Biochemist: Arginine turns up all over this site, in helices, strands and loops. The target is a MarR family protein from Actinomycetes, with this sequence: MRSGVRMIEGMSTSPARSGQWTFLTNHARVLLRIARDPEVRLRDVASGIGITERAAQIIVSDLEAGGYLTRERVGRRNRYTIDPTVALRHPSEAGHPVGDLLGAFLSRENTPGPGPDGAPDA

The starting design is a 70-residue minibinder: QSFVEMVEEKLQRVLKEHMEKGRSKEDFDKELDYYVEKYGKMAGDDKYAKDFIEMMQENVNDRFDALKAQ

Structure prediction before any mutation:
Amino acid sequence: MRSGVRMIEGMSTSPARSGQWTFLTNHARVLLRIARDPEVRLRDVASGIGITERAAQIIVSDLEAGGYLTRERVGRRNRYTIDPTVALRHPSEAGHPVGDLLGAFLSRENTPGPGPDGAPDA
Amino acid sequence: QSFVEMVEEKLQRVLKEHMEKGRSKEDFDKELDYYVEKYGKMAGDDKYAKDFIEMMQENVNDRFDALKAQ
């Protein structure tokens, strides 16, 4: 199906579509980076996930409006606090707090429990 | 040129001019604060524009400090 469509896109018809799908949205990626470093600069968040700084600040504003994080000005820097108890936004997922998503990623990066073969991960 | 593009351009110019002329952190802070306040008032109730101004303030401030430490 896709091959045949590409052969003719009669165009091109359709507007460009994303080249590949991924499991996470950029909102999730921004939130995960802030959870790892609550004093992160949005410039570095944007660079780390490959979006513009303007897109990153729009996403942070969306997350703030949704209650997932708050922003505090300390000197000339922002510091973030995440509320892990707020439910995921999509109704099909709202039985889970956002902390479930964060825990899946952060516990794997931080300090997994030691096991016989569990060397510390980076 | 959109408002946020104008803010970015102006704050980057403030940074560049202060670095080129060897201005002190105090002089840079005063001019930066002036434009952040001015553009914050111009943004009115536009939360995204206000958040963008804060992000740009953070960016140019960090860059000034990094360049002065070299």
């Amino acid at each position: 199906m896709r091959s045949g469509v590409r052969m003719i896109e009669g165009m091109s018809t359709s507007p460009a579509r994303s080249g590949q799908w991924t499991f996470l949205t950029n909102h999730a990626r921004v939130l995960l980076r802030i959870a790892r470093d609550p004093e992160v600069r949005l410039r570095d968040v944007a660079s780390g996930i490959g979006i513009t700084e303007r897109a990153a600040q729009i996403i942070v504003s969306d997350l703030e409006a949704g209650g997932y994080l708050t922003r505090e000005r300390v000197g000339r820097r922002n510091r973030y606090t995440i509320d892990p108890t707020v439910a995921l936004r999509h109704p099909s997922e709202a039985g889970h707090p956002v902390g479930d998503l964060l825990g899946a990623f952060l516990s794997r990066e931080n300090t997994p429990g030691p096991g016989p073969d569990g060397a510390p991960d980076a | 040129q959109s408002f946020v593009e104008m803010v970015e351009e102006k704050l980057q110019r403030v940074l560049k001019e202060h670095m080129e002329k060897g201005r002190s952190k105090e002089d840079f802070d005063k001019e930066l604060d002036y434009y952040v306040e001015k553009y914050g008032k111009m943004a009115g109730d536009d939360k995204y524009a206000k958040d963008f101004i804060e992000m740009m303030q953070e960016n140019v401030n960090d860059r000034f400090d990094a360049l002065k430490a070299q």

Structural biologist: None of these binders has been made or assayed, so every structure and binding effect is a prediction. The binder meets the target mainly through its third helix, while its second helix reaches the loop carrying target Arg76. Each round makes one change to the parent sequence, meaning the best design so far.

Biochemist: Would leucine in place of binder Asp29 help or hurt the interaction?

Structural biologist: Hurt, by prediction. Asp29, on the second helix, lies against target Arg76 and forms a salt bridge with it. Leucine cannot pair charges, which may matter in this parent, but the variant has no reliable placement from which to read new contacts. Aspartate stays.

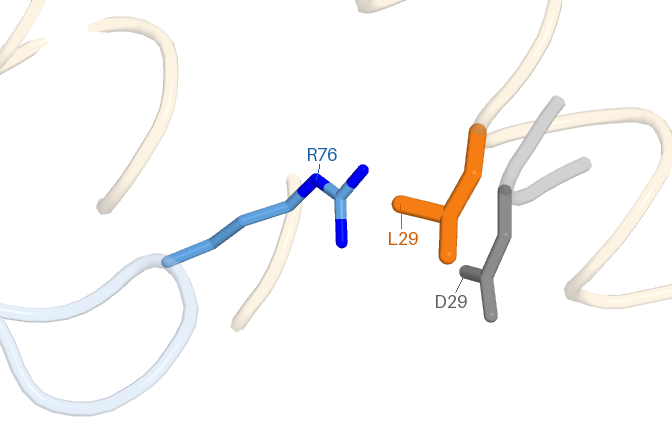
Leucine in place of binder Asp29 beside target Arg76, with the old side chain gray, the new one orange and target residues blue. In every panel, a dashed line is a polar contact in that particular model; only those that persist from model to model count as bonds in the text.

Biochemist: Does lysine in place of Glu58 make the binder stickier?

Structural biologist: No, it is predicted to be less sticky. Glu58, on the third helix, rests against target Arg77 and hydrogen-bonds to the backbone of target Asn78. The variant's pose is uncertain, though a positive charge would plausibly be repelled among these arginines.

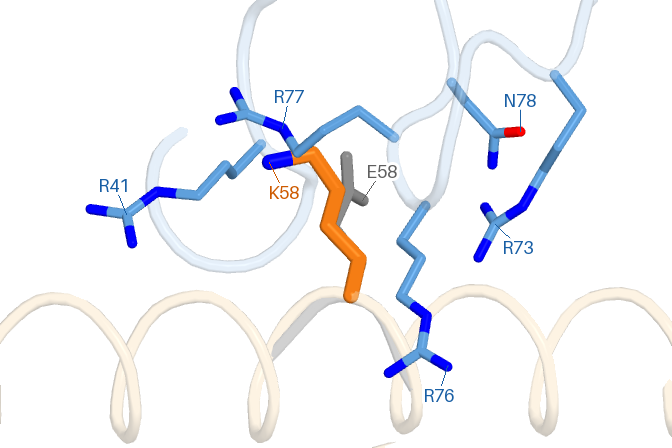
Lysine in place of binder Glu58, overlaid on the parent's pose, with target Arg41, Arg73, Arg76, Arg77 and Asn78.

Biochemist: What follows from serine in place of binder Met55?

Structural biologist: Decline, as modelled. Met55 sits midway along the third helix, against target Leu42, Glu53 and Gln57. No dependable complex emerges with serine, which is probably too short and polar to fill the same space.

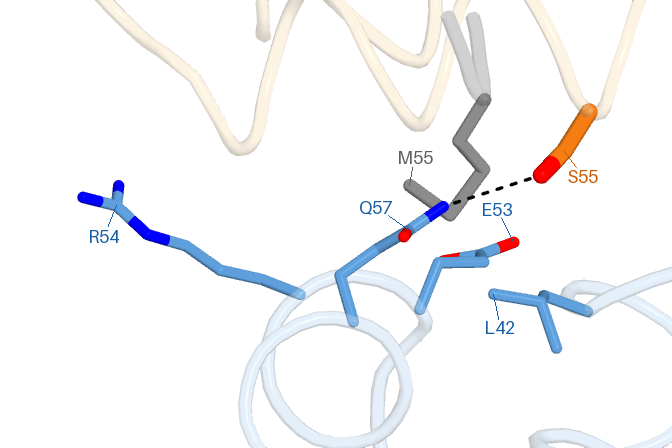
Serine in place of binder Met55, with target Leu42, Glu53, Arg54 and Gln57.

Biochemist: Would a binder with leucine in place of Asp51 outcompete the parent sequence?

Structural biologist: Yes, the prediction is that it would. Asp51, on the third helix, touches target Gln57 and forms a salt bridge with target Arg71, but sits near the like charge of target Glu64. Leucine still touches Gln57 and Arg71 and adds target Leu42, Val60 and Ser61. Nonpolar packing and relief from repulsion seem to outweigh the lost bridge.

Elsewhere, binder Tyr48 gains contact with target Asp62, and binder Glu54 bonds with target Arg71 and Asn78. Binder Lys47 loses its bridge to target Glu64 but also its unfavourable closeness to target Arg71. Leu51 is carried forward.

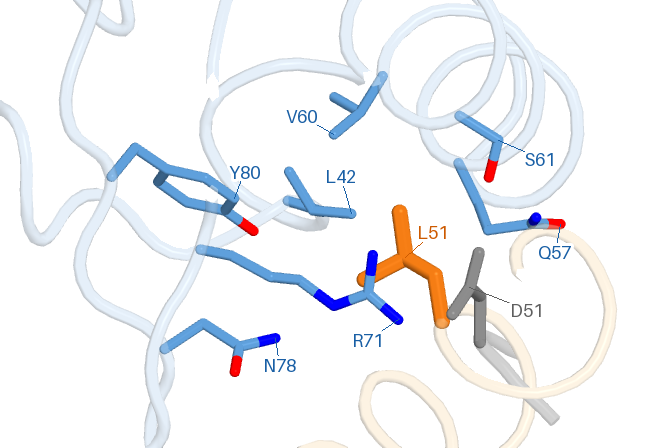
Leucine in place of binder Asp51, with target Leu42, Gln57, Val60, Ser61 and Arg71.

Biochemist: What does histidine in place of binder Glu54 do to binding?

Structural biologist: It greatly weakens predicted binding. Glu54, on the third helix, pairs with target Arg71, leans on target Arg73 and hydrogen-bonds to target Asn78. The variant cannot be placed with confidence, but a mostly neutral ring is presumably a poor substitute for that carboxylate.

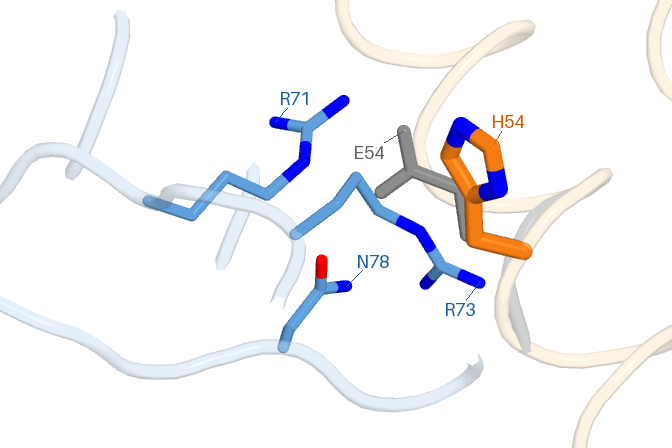
Histidine in place of binder Glu54, overlaid on the parent's pose, with target Arg71, Arg73 and Asn78.

Biochemist: What verdict would you give aspartate in place of binder Arg63?

Structural biologist: Very favourable; computed binding rises sharply. Arg63, toward the end of the third helix, has no lasting contact with the target, whereas aspartate forms a salt bridge with target Arg43. Reversing the charge probably also suits the positive site as a whole. Asp63 joins the parent sequence.

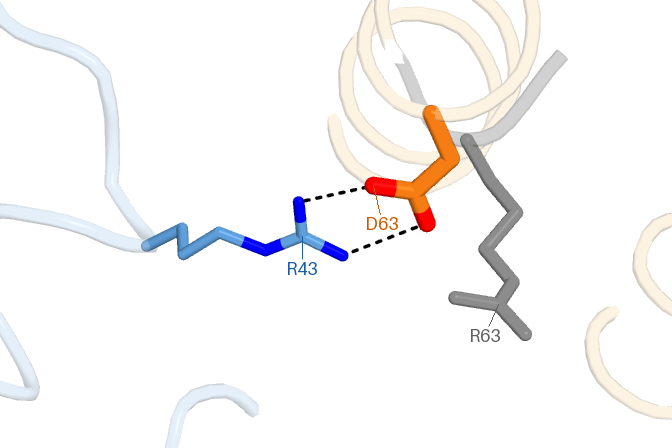
Aspartate in place of binder Arg63, with target Arg43.

Biochemist: Would arginine in place of binder Asp29 help or hurt?

Structural biologist: It is expected to hurt. The new side chain still touches target Arg76, but a salt bridge gives way to neighbouring positive charges, the likely cause. Binder Val4 also loses contact with target Arg54, and binder Tyr48 its packing against target Asp62.

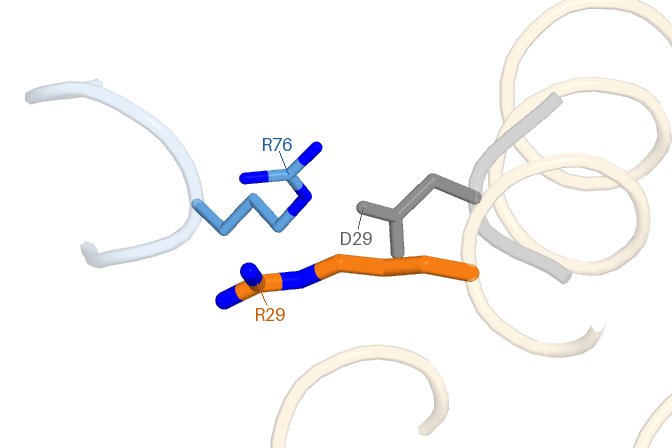
Arginine in place of binder Asp29, with target Arg76.

Biochemist: Does leucine in place of Phe52 make the binder stickier?

Structural biologist: No, far less sticky in the model. Phe52, on the third helix, lies against target Arg54 and Gln57, and leucine reaches only Gln57. A flat aromatic ring may offer arginine a surface that a branched chain cannot. Binder Val4 also leaves target Arg54, and binder Tyr48 loses its hold on target Asp62.

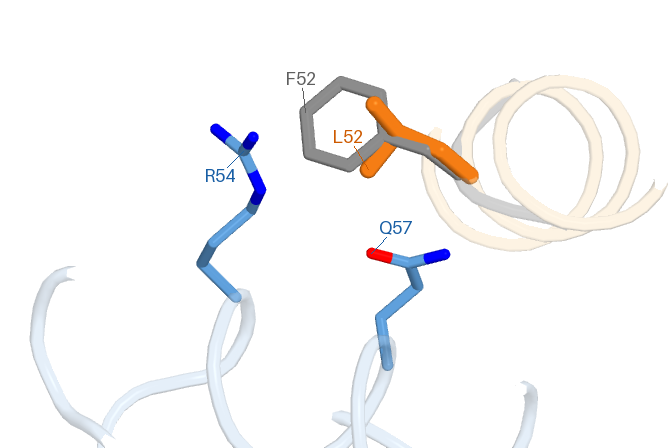
Leucine in place of binder Phe52, with target Arg54 and Gln57.

Biochemist: Give me a verdict on tryptophan in place of binder Glu58.

Structural biologist: Decline, and a steep one by prediction. In this parent, Glu58 forms a salt bridge with target Arg73 besides contacting target Arg77 and Asn78. Tryptophan yields no trustworthy pose. Lost charge, added bulk or both could be responsible.

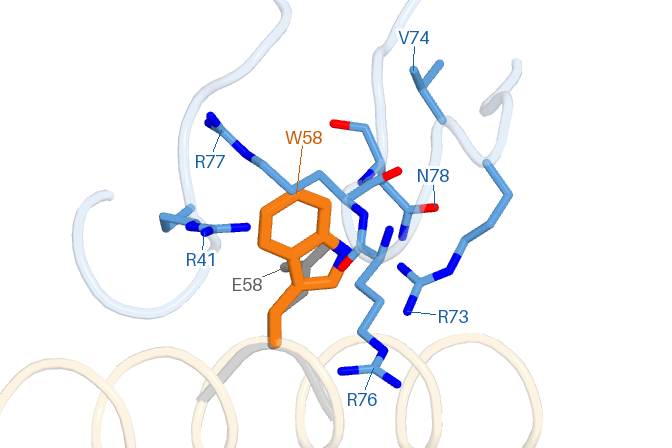
Tryptophan in place of binder Glu58, overlaid on the parent's pose, with target Arg41, Arg73, Arg77 and Asn78.

Biochemist: Would leucine in place of binder Asp29 outcompete the parent sequence as it now stands?

Structural biologist: Yes, it is predicted to. Leucine gives up the salt bridge with target Arg76 but still lies against it. The same change loses in the first round, and the contacts do not explain the reversal. Perhaps, with binder Leu51 and Asp63 securing the interface, the bridge becomes dispensable. Leu29 is carried forward.

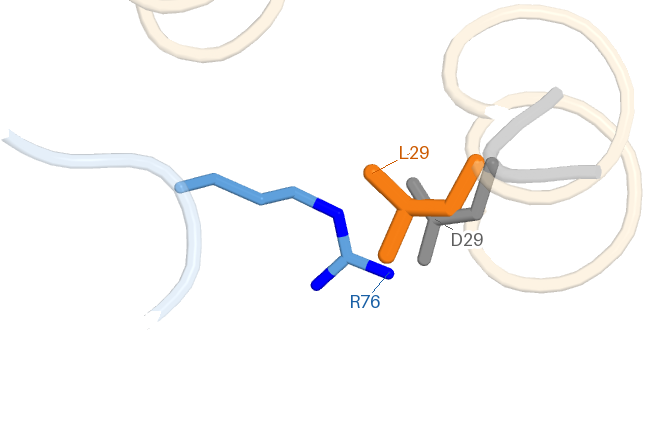
Leucine in place of binder Asp29, with target Arg76.

Biochemist: What does aspartate in place of binder Asn59 do to binding?

Structural biologist: It weakens modelled binding. Asn59, on the third helix, touches target Arg43 and hydrogen-bonds to target Glu53. Aspartate gains a salt bridge with Arg43 but presents Glu53 with a like charge instead of a hydrogen-bond donor, apparently a poor trade. Binder Val4 and Phe52 also lose target Arg54, and binder Leu51 loses target Leu42.

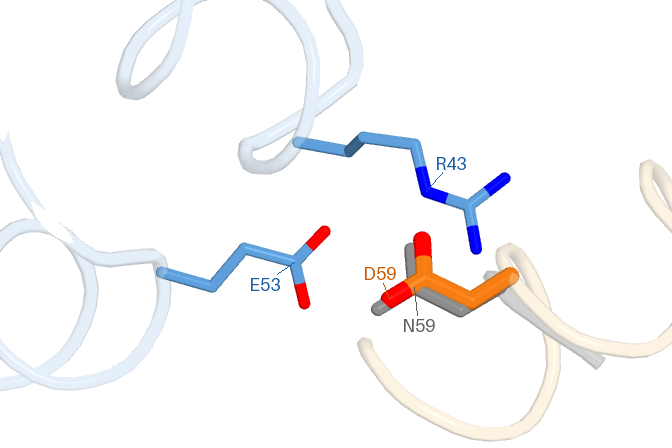
Aspartate in place of binder Asn59, with target Arg43 and Glu53.

Biochemist: What is your verdict on aspartate in place of binder Tyr48?

Structural biologist: Neutral; predicted binding is about flat. Tyr48, early in the third helix, covers target Ile58, Ser61 and Asp62 and hydrogen-bonds to that aspartate. Of these, the replacement keeps only Ser61, adding a hydrogen bond there, while the backbone bond to target Gln57 persists. Binder Lys47 gains a backbone hydrogen bond to target Arg71, but salt bridges disappear from binder Glu54 to target Arg73 and from binder Glu58 to target Arg41 and Arg73. The contacts leave unclear why this costs so little. Tyrosine stays.

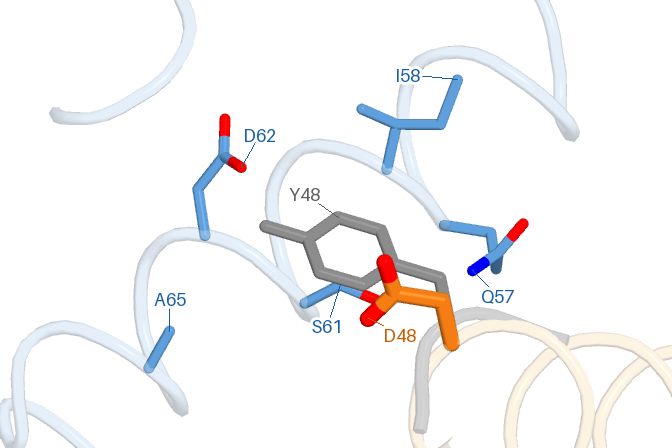
Aspartate in place of binder Tyr48, with target Gln57, Ile58, Ser61, Asp62 and Ala65.

Biochemist: Would aspartate in place of binder Glu58 help or hurt?

Structural biologist: Hurt, according to the prediction. Aspartate keeps the salt bridges with target Arg41 and Arg73 but misses target Arg77 and the backbone of target Asn78. It is one carbon shorter, so reach seems to matter as well as charge. Binder Lys47 gains a backbone bond to target Arg71, but other contacts lapse, including binder Glu54's bridge to target Arg73 and binder Gln57's packing against target Arg76.

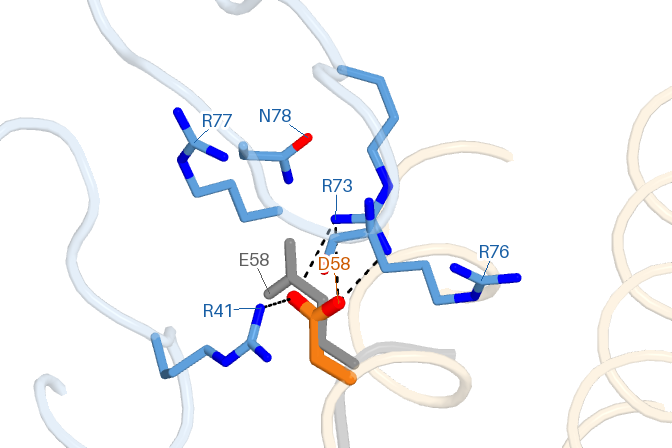
Aspartate in place of binder Glu58, with target Arg41, Arg73, Arg76, Arg77 and Asn78.

Biochemist: Does proline in place of Glu54 make the binder stickier?

Structural biologist: No, it is computed to be much less sticky. Glu54 here bridges target Arg71 and Arg73 and hydrogen-bonds to target Asn78. Proline can do neither and may also distort the helix, since it lacks a backbone amide hydrogen. How this variant would sit is unresolved.

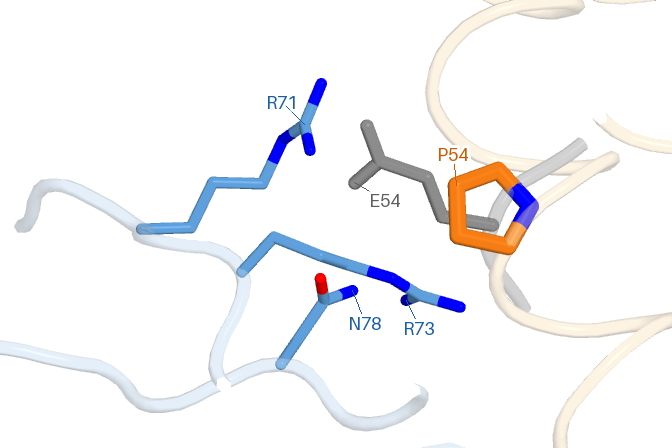
Proline in place of binder Glu54, with target Arg71, Arg73 and Asn78.

Biochemist: Sum up tyrosine in place of binder Asn59.

Structural biologist: Decline, predicted to be large. Asparagine fits beside target Arg43 while bonding to target Glu53. Tyrosine's ring may be too big for that spot, although there is no credible pose to confirm it.

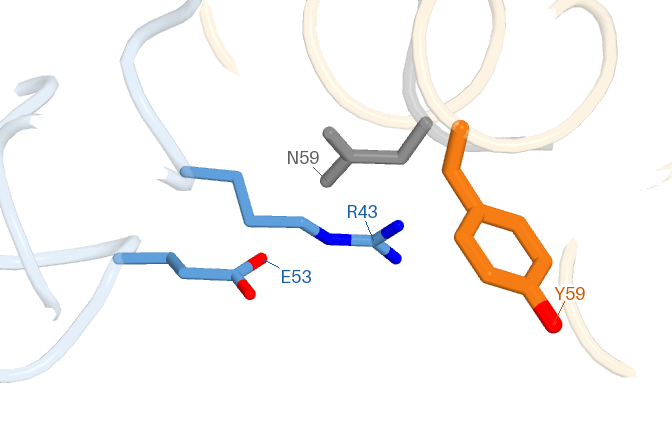
Tyrosine in place of binder Asn59, overlaid on the parent's pose, with target Arg43 and Glu53.

Biochemist: Would a binder with glycine in place of Glu54 outcompete the parent sequence?

Structural biologist: No, it is expected to lose badly. The salt bridges to target Arg71 and Arg73 vanish, and glycine only grazes target Arg73 and Asn78. Binder Glu58 settles against Asn78, but binder Val4, Tyr48 and Leu51 each lose some contact. Glycine may loosen the helix, yet the simplest explanation shared with histidine and proline is the missing carboxylate.

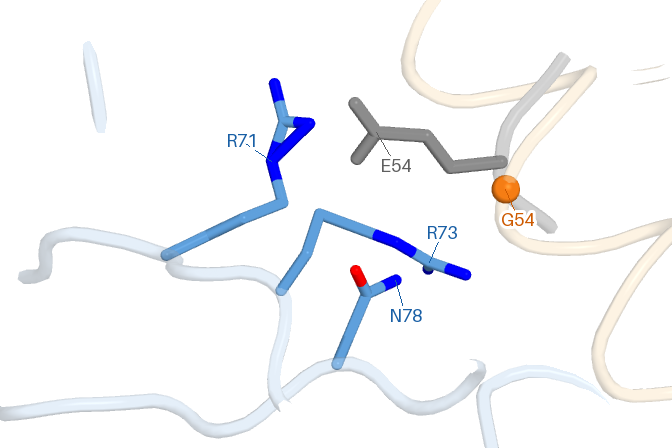
Glycine in place of binder Glu54, with target Arg71, Arg73 and Asn78.

Biochemist: With Leu29 in the parent sequence, what does leucine in place of binder Phe52 do?

Structural biologist: It again weakens predicted binding severely. Leucine keeps target Gln57 and loses target Arg54, binder Val4 leaves Arg54 too, and binder Glu54 loses its bridge to target Arg73. Arg54 is released in both backgrounds, suggesting that the ring's contact with it matters.

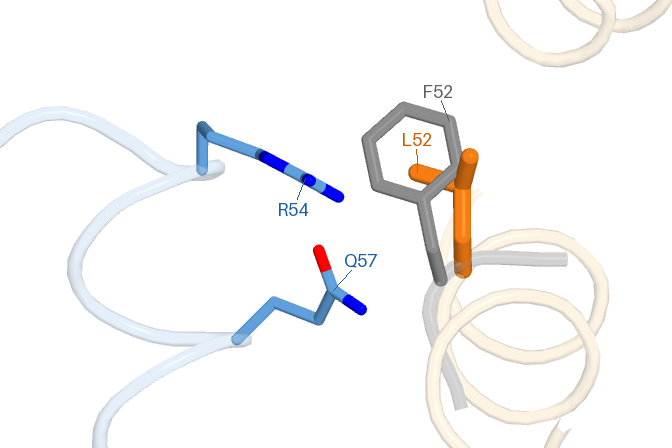
Leucine in place of binder Phe52, with target Arg54 and Gln57.

Biochemist: Which design ranks best overall?

Structural biologist: The binder with leucine in place of Asp29, leucine in place of Asp51 and aspartate in place of Arg63. It is predicted to bind far better than the starting design, and its interface is modelled with confidence. Its sequence is: QSFVEMVEEKLQRVLKEHMEKGRSKEDFLKELDYYVEKYGKMAGDDKYAKLFIEMMQENVNDDFDALKAQ

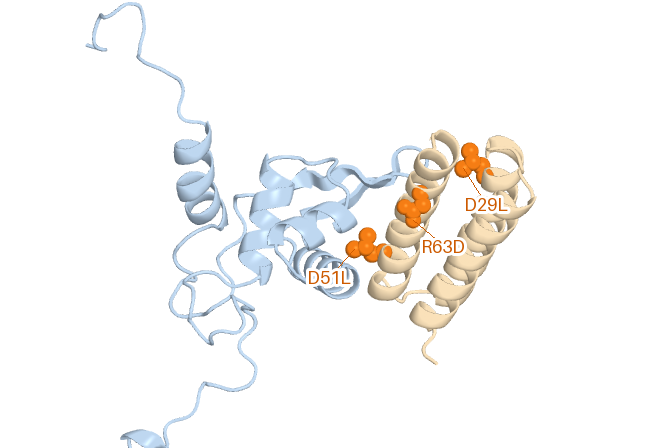
The whole final complex, with the target pale blue, the binder pale orange and the side chains that differ from the start as orange spheres.

Biochemist: So what does this target want from a binder?

Structural biologist: The predictions favour a helix with a nonpolar patch and acids placed to meet the target's arginines. For the patch, they favour leucine at binder position 51 against target Leu42 and Val60, a long nonpolar side chain like methionine at 55, and an aromatic ring at 52 against target Arg54. For the acids, they favour glutamate at binder position 54 for target Arg71 and Arg73, glutamate's full reach at 58, and aspartate at 63 for target Arg43. Binder position 59 does best with asparagine, a small neutral donor for target Glu53.

Binder position 48 accepts tyrosine or aspartate, and leucine at 29 is favoured only in the background carrying Leu51 and Asp63. Binder Asp33 and Asp62 pair with target Arg76 and Arg41, respectively, but no round isolates their worth.

The predictions argue against positive charge at binder positions 29, 58 and 63, bulky rings at 58 and 59, smaller side chains at 52, 55 and 58, and removing the acid at 54. Even on this positive site, acids are disfavoured at binder positions 51 and 59, probably because the target's own Glu64 and Glu53 lie close by.